The target, metalloendoproteinase 2-MMP from Arabidopsis thaliana: YTLFPGEPRWPRNRRDLTYAFDPKNPLTEEVKSVFSRAFGRWSDVTALNFTLSESFSTSDITIGFYTGDHGDGEPFDGVLGTLAHAFSPPSGKFHLDADENWVVSGDLDSFLSVTAAVDLESVAVHEIGHLLGLGHSSVEESIMYPTITTGKRKVDLTNDDVEGIQYLYGANPNFNGTTSPPSTTKHQRDTGGFS

The starting design, a 94-residue minibinder: DEDEREARRLAGEIWREYEAMSPEDRRELRRLVRERLARRRAARAARRRRRAPALPFLLFFPEPDGEYVHYIVDDLEVYREILRMARRIARRRR

Predicted starting complex, target first:
Amino acid sequence: YTLFPGEPRWPRNRRDLTYAFDPKNPLTEEVKSVFSRAFGRWSDVTALNFTLSESFSTSDITIGFYTGDHGDGEPFDGVLGTLAHAFSPPSGKFHLDADENWVVSGDLDSFLSVTAAVDLESVAVHEIGHLLGLGHSSVEESIMYPTITTGKRKVDLTNDDVEGIQYLYGANPNFNGTTSPPSTTKHQRDTGGFS
Amino acid sequence: DEDEREARRLAGEIWREYEAMSPEDRRELRRLVRERLARRRAARAARRRRRAPALPFLLFFPEPDGEYVHYIVDDLEVYREILRMARRIARRRR
């Protein structure tokens, strides 16, 4: 893993981070659940908690889907251009191109007729890593690897991702040195490895 | 694979040029990259699109203020063109 210069991170007294969606672009509950799962993958392995807030202007992390010029100097310009951008701590800004062909369901095969389907959860997990202070990784399997192939889904943290985030924030008290399975898959408790 | 390794190598070279740029030059390179990618999208759309590219790649530009901007670059020649743009901008400052 790599870090931004100066190793910026959310302060230790802010373990409960809030996130909110831009109310100007209402999102479906399915889309919101994608982000909930993506945040969950990071909170499963580190001491941070993420809570959805209705207060966009006061949240630590602000998420928006935008088209064209939206005032940050990086205008979106249609399919297969600027995909997303995220800012290191403490900015918390996360902007996605509303014009991209996003797959929300995780079923990429249902979009075989589409030339440039992009899995939303895969991008969200990656960009949240940047919002927390991780740079790109040279480990090809890692979430923070700088390349994504359209039509592919990659949402599971590797040991490289876990090492990076735990360097910044420490381990989740329930983490036992293994990469957690998706938090929604089972009644499995991440018990710290003594079960 | 070889194409992904070459794209990473080219991305690394572009990144080194970009890190040495002023904020103004970085904005100029990003503008040129967006314009080049827009031309590629238009050319692909005009051909009634093909099957998905074998190697769609995400090119990044780190900012000194910690912003990451990600672009989809789906062709090694586009990576090489971006590197030439970056080097042209860098020579202008020498």

The target site includes His126, Glu127, His130 and His136, the zinc-binding catalytic motif typical of this enzyme family. Two target strands, Leu83 to Phe87 and Thr147 to Thr149, also line the site. All structures and binding effects here are computed predictions, with no experiment behind them.

## Mutant 1

Problem: The starting design has no reliable placement on the target. What does P56F/I72F do?

Solution: The predicted effect is negative. With phenylalanines in a loop and the second strand, the binder still lacks a dependable pose, so contacts cannot explain the decline.

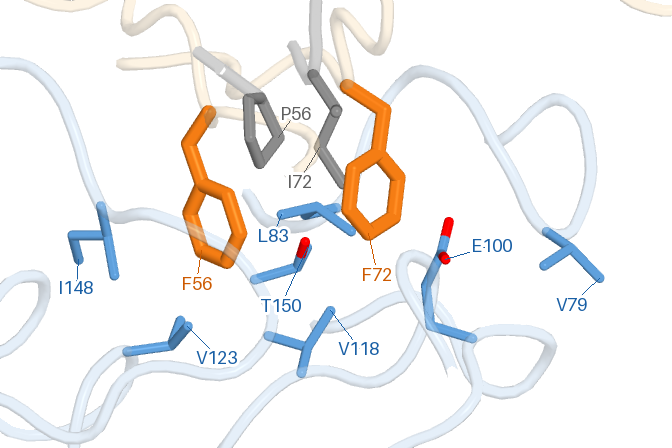
P56F/I72F near target Leu83, Glu100 and Thr150, with old side chains gray, new ones orange and target residues blue. Only one of the repeated predictions is pictured each time, with dashes for its possible hydrogen bonds; the description keeps to bonds found in a majority of the models.

## Mutant 2

Problem: How does R41K/I72Y compare with the start?

Solution: Predicted affinity is about the same. The binder's second helix keeps its charge and its second strand gains a ring, but placement stays uncertain. The start remains the running best.

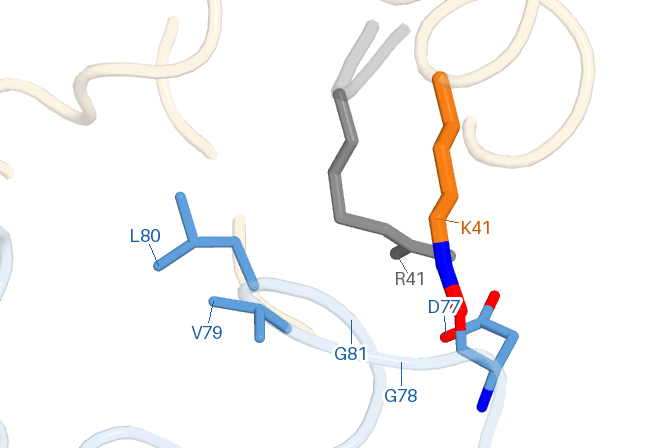
R41K beside target Val79, Leu80 and Gly81.

## Mutant 3

Problem: What follows from R49S/F60D/H70M/I72E?

Solution: These edits are expected to help, and become the running best. A credible pose appears. In the binder's first strand, Asp60 hydrogen-bonds to target His126, His130 and His136, as a phenylalanine side chain could not, despite lying near target Glu127.

In the second strand, Met70 pairs its backbone with target Leu83 and Ala84 and rests against Val123, His126 and Ile148, surroundings that plausibly suit a flexible, nonpolar chain. Binder Glu72 bonds backbone to backbone with target Gly81, though near the like charge of Glu100. Binder Ser49 makes no lasting contact. No edit can be credited alone.

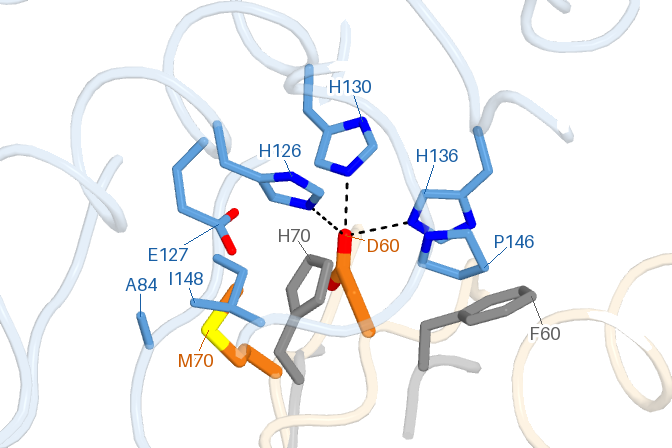
F60D/H70M among target Ala84, His126, His130 and His136.

## Mutant 4

Problem: Where does W15H/R34I/D60F/V69E take the design?

Solution: Predicted affinity is far lower, with no trustworthy pose. Binder Trp15 had touched target His136 and Pro146, and binder Val69 target Thr82 and His85, while binder Arg34 had no steady partner. Losing the histidine bonds of binder Asp60 is a plausible cause, though not isolated.

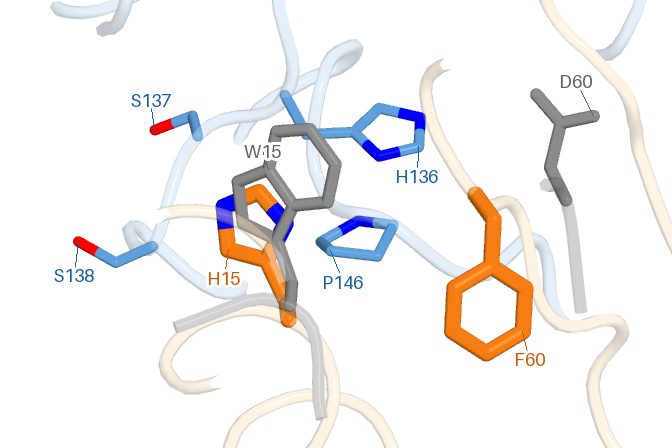
W15H/D60F near target His136 and Pro146, with the old binder overlaid on the new pose.

## Mutant 5

Problem: What about G12A/W15L/E67R?

Solution: The combination is predicted to be harmful. Binder Leu15 keeps target Pro146 but loses His136, and binder Ala12 gives up a faint touch on target Tyr145. Reversing the charge at binder position 67 trades a hydrogen bond with target His85 for one to the Asp72 backbone. Elsewhere, binder Glu4 loses its salt bridge to target Lys152. The losses seem to outweigh the new contacts.

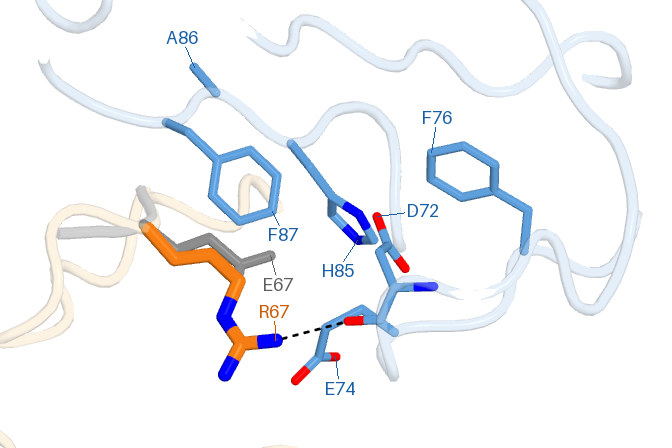
E67R with target Asp72, Glu74, His85 and Phe87.

## Mutant 6

Problem: How does P56F/L58I/D60K/V69G fare?

Solution: It is expected to hurt badly, and the pose becomes uncertain. Lysine puts a long, positive chain where binder Asp60 met the target histidines. Binder Leu58, which nestled against target Leu83, Ile148 and Thr150, changes its branching, and binder Val69 loses its side chain. Any of these, or replacing binder Pro56, could contribute.

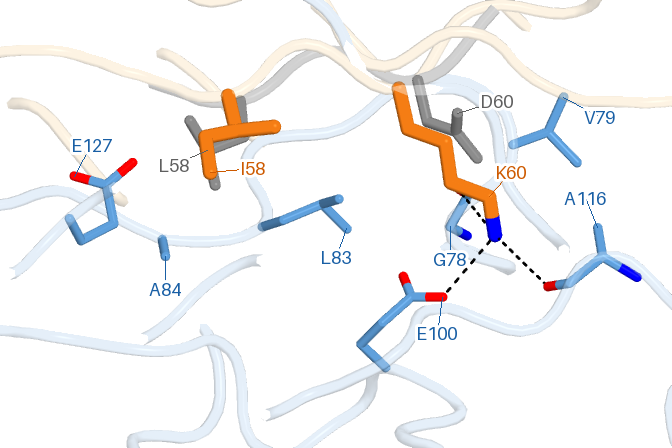
L58I/D60K with target Leu83, Glu100 and Glu127, the old binder superimposed on the new pose.

## Mutant 7

Problem: What happens with E67I/E72S?

Solution: Predicted affinity is lower, and the binder has no clear placement. Isoleucine cannot repeat the side-chain hydrogen bond from binder Glu67 to target His85. Serine removes a like charge near target Glu100, but any relief is apparently insufficient.

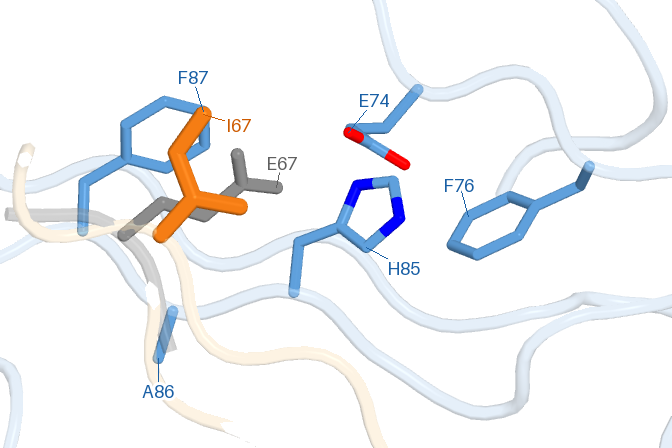
E67I beside target His85 and Phe87.

## Mutant 8

Problem: Which way does R50I/L58I/E67G/M70S move the prediction?

Solution: The predicted effect is strongly negative, leaving no reliable pose. Serine is probably too small and polar to replace binder Met70 against target Leu83, Val123 and Ile148. Glycine removes the side chain that met target His85 and Phe87, and may loosen the strand. The four edits' effects cannot be separated.

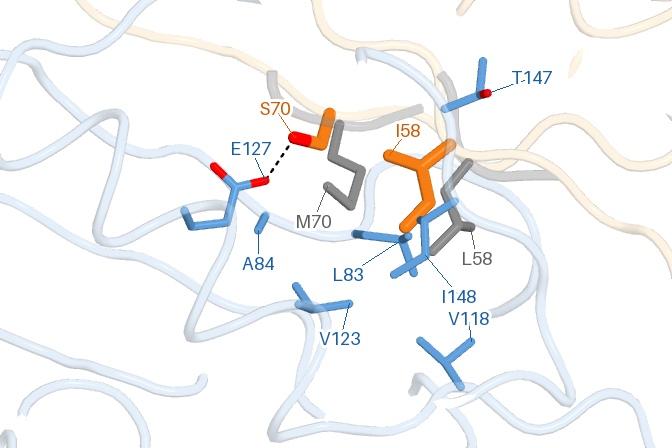
L58I/M70S among target Leu83, Val123 and Ile148.

## Mutant 9

Problem: What is the effect of A54M/E67M/Y68N?

Solution: It is predicted to be harmless, without gain, so the running best stays. Binder Met67 loses target His85 but keeps Phe87. Binder Asn68 loses target His136 but retains backbone pairing with Ala86. The pose shifts, and binder Met54 reaches target Leu112 and Gly151, perhaps offsetting those losses.

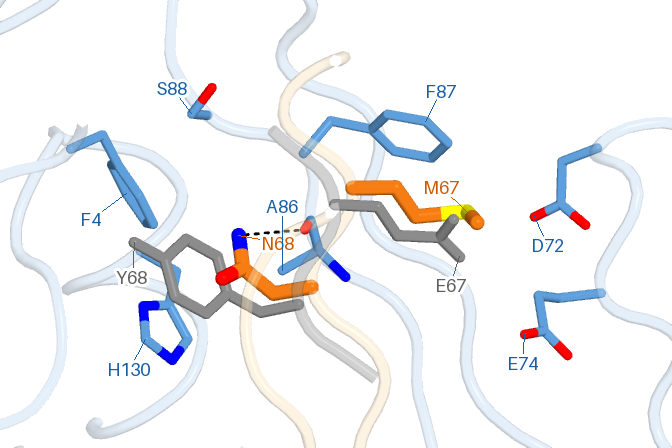
E67M/Y68N near target Phe4, Ala86, Phe87 and His130.

## Mutant 10

Problem: What should we expect from F61L/G66F/E72I?

Solution: Predicted affinity is much lower, and no convincing pose remains. Binder Gly66 had paired with the backbone of target Ser88, a geometry that a bulky ring may disturb. Binder Glu72 had paired with target Gly81, so its replacement is also suspect. Binder Phe61 had no stable contact, but could matter to the fold.

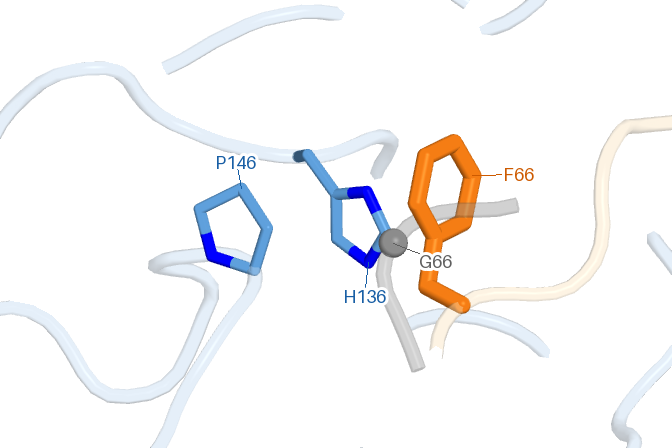
G66F with target His136 and Pro146, the old binder laid over the new pose.

## Mutant 11

Problem: How does the design respond to D60F/M70H/E72I?

Solution: This is predicted to be very harmful. Restoring three starting residues removes the side chains that met the target histidines and the nearby nonpolar patch, and the defined pose disappears. Only R49S remains from mutant 3, so that gain depends on one or more of the strand edits.

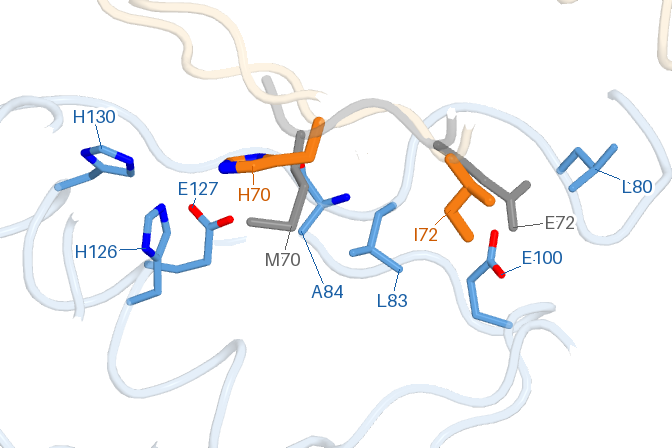
M70H/E72I near target Leu83, Glu100 and His126.

## Mutant 12

Problem: What does P56R/V73I bring?

Solution: The predicted effect is slightly positive, and both edits enter the running best. Binder Pro56 lay against target Ala116 and Thr150. Arginine adds a salt bridge to target Glu100 and backbone pairing with Thr150, plausibly using the amide hydrogen that proline lacks. Binder position 73 has no steady contact either way, though an indirect contribution is possible.

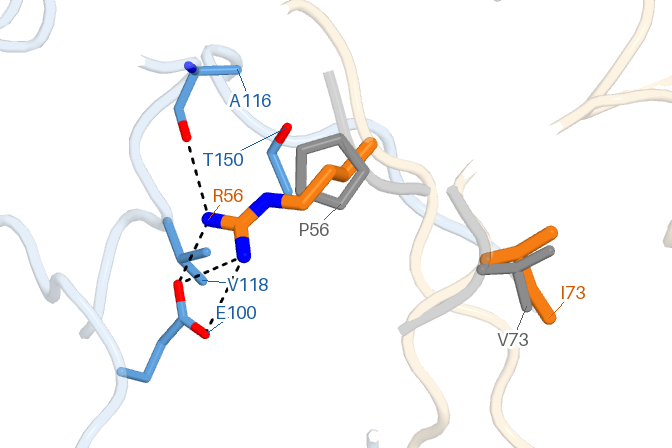
P56R/V73I with target Glu100, Ala116 and Thr150.

## Mutant 13

Problem: How does A7L/R9Y/L55T/Y79H compare?

Solution: It is expected to hurt greatly, and placement becomes unreliable. Binder Leu55 had leaned on target Thr149, and binder Tyr79 had hydrogen-bonded to target Thr147; their shorter replacements may not reach. Binder Ala7 and Arg9 only grazed the target, where bulkier residues might crowd it.

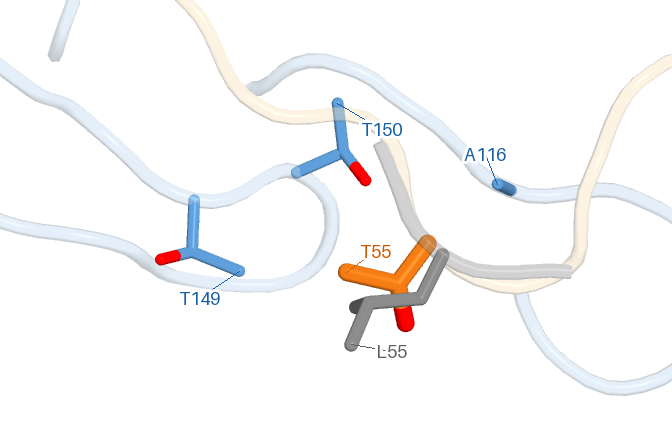
L55T beside target Ala116, Thr149 and Thr150.

## Mutant 14

Problem: What comes of R41Q/R56F?

Solution: The predicted effect is roughly neutral, and neither edit is kept. Binder position 41 moves from target Leu80 to Val79. Binder Phe56 loses the salt bridge to target Glu100 but keeps backbone pairing with Thr150. The bridge therefore looks dispensable, although new contacts with target Asp190 and Thr191 could compensate.

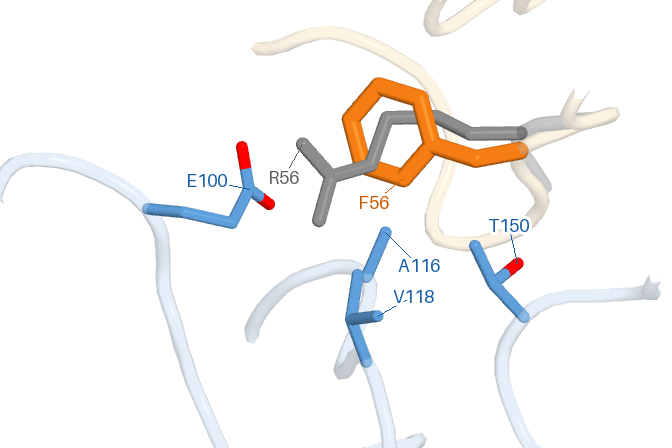
R56F near target Glu100, Ala116 and Thr150.

## Mutant 15

Problem: Where does E4H/L58Y/L59S land?

Solution: Predicted affinity is lower. Binder His4 lacks glutamate's salt bridge to target Lys152. Binder Tyr58 gains a hydrogen bond to target Glu100 but loses leucine's packing against Ile148 and Thr150, while binder Ser59 bonds to target Thr147. The added polar bonds apparently do not repay the losses.

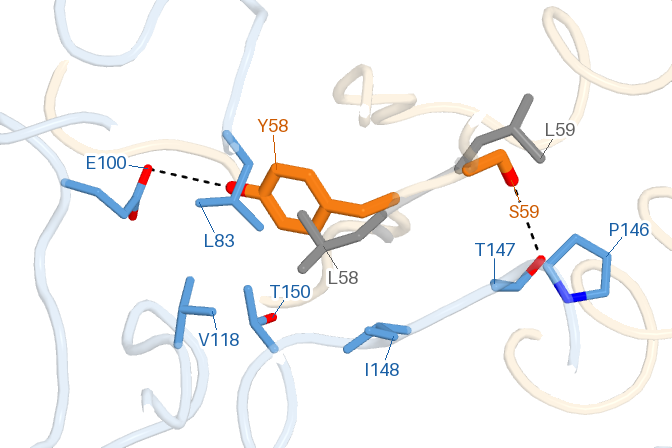
L58Y/L59S among target Leu83, Glu100, Thr147 and Ile148.

## Mutant 16

Problem: What does W15H/F57A do?

Solution: The pair is predicted to be severely harmful, with no dependable pose. Both binder side chains shrink: Trp15 had covered target His136 and Pro146, and Phe57 had rested on target Thr149. This mutant alone cannot tell us which loss matters.

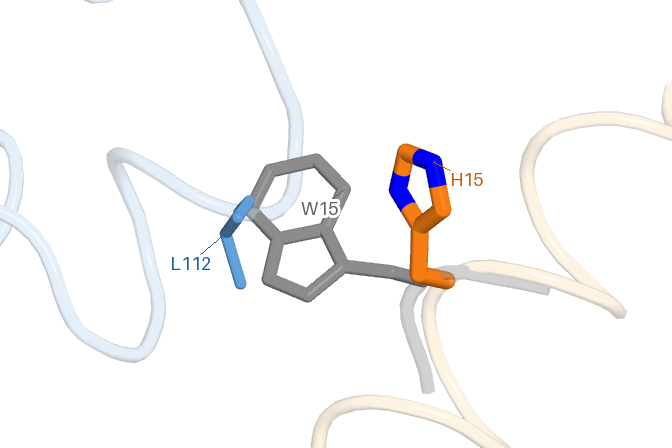
W15H with target Leu112, the old binder overlaid on the new pose.

## Mutant 17

Problem: What happens with D3L/W15H/A90L?

Solution: Predicted affinity is higher, making this the running best. Binder His15 keeps target His136 and exchanges Pro146 for Ser138. Neither new leucine holds a target contact, so the interface does not clearly explain the gain. Since histidine is tolerated here, F57A becomes the likelier culprit in mutant 16.

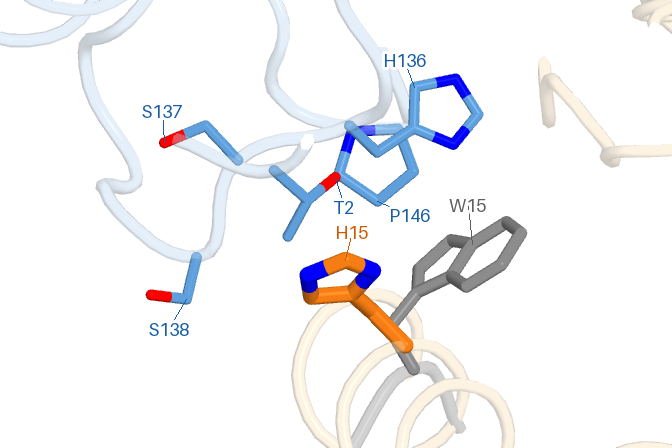
W15H beside target His136, Ser138 and Pro146.

## The final design

Mutant 17 is the overall best, with predicted affinity far higher than the start and an interface modelled with moderate confidence. It carries D3L/W15H/R49S/P56R/F60D/H70M/I72E/V73I/A90L.

Its sequence: DELEREARRLAGEIHREYEAMSPEDRRELRRLVRERLARRRAARAARRSRRAPALRFLLDFPEPDGEYVMYEIDDLEVYREILRMARRILRRRR

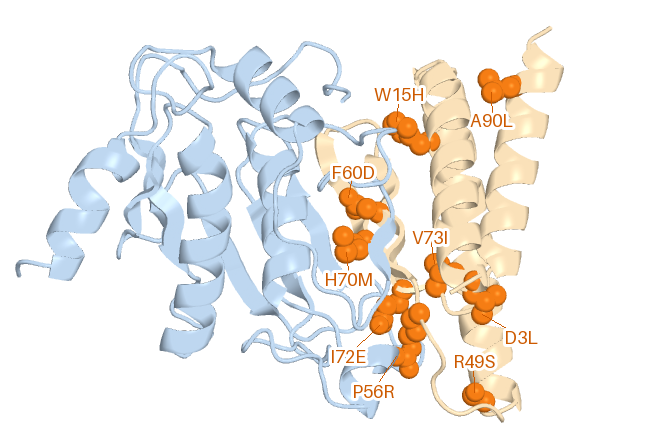
The whole final complex, with the target pale blue, the binder pale orange and side chains that differ from the start as orange spheres.

The predictions favor a binder that pairs backbones along both target strands and their adjoining loops. Binder positions 56, 58 and 60 meet target Thr150, Ile148 and Pro146, while binder positions 66, 68, 70 and 72 follow the target from Ser88 to Gly81. Every well-defined pose has a small acid, Asp60, at the target histidines, a flexible nonpolar Met70 beside them, and Glu72, although their separate contributions are unresolved.

Around that core, the predictions favor keeping the binder's aromatic Phe57, aliphatic Leu58 and Val69, tiny Gly66 and acidic Glu4, on the evidence of combined edits. Binder positions 15, 56, 67 and 68 accept some alternatives, depending on the accompanying edits. The changes to avoid, as modelled, are an aromatic or positive residue at binder position 60, serine or histidine at 70, bulk at 66 and a trimmed side chain at 57.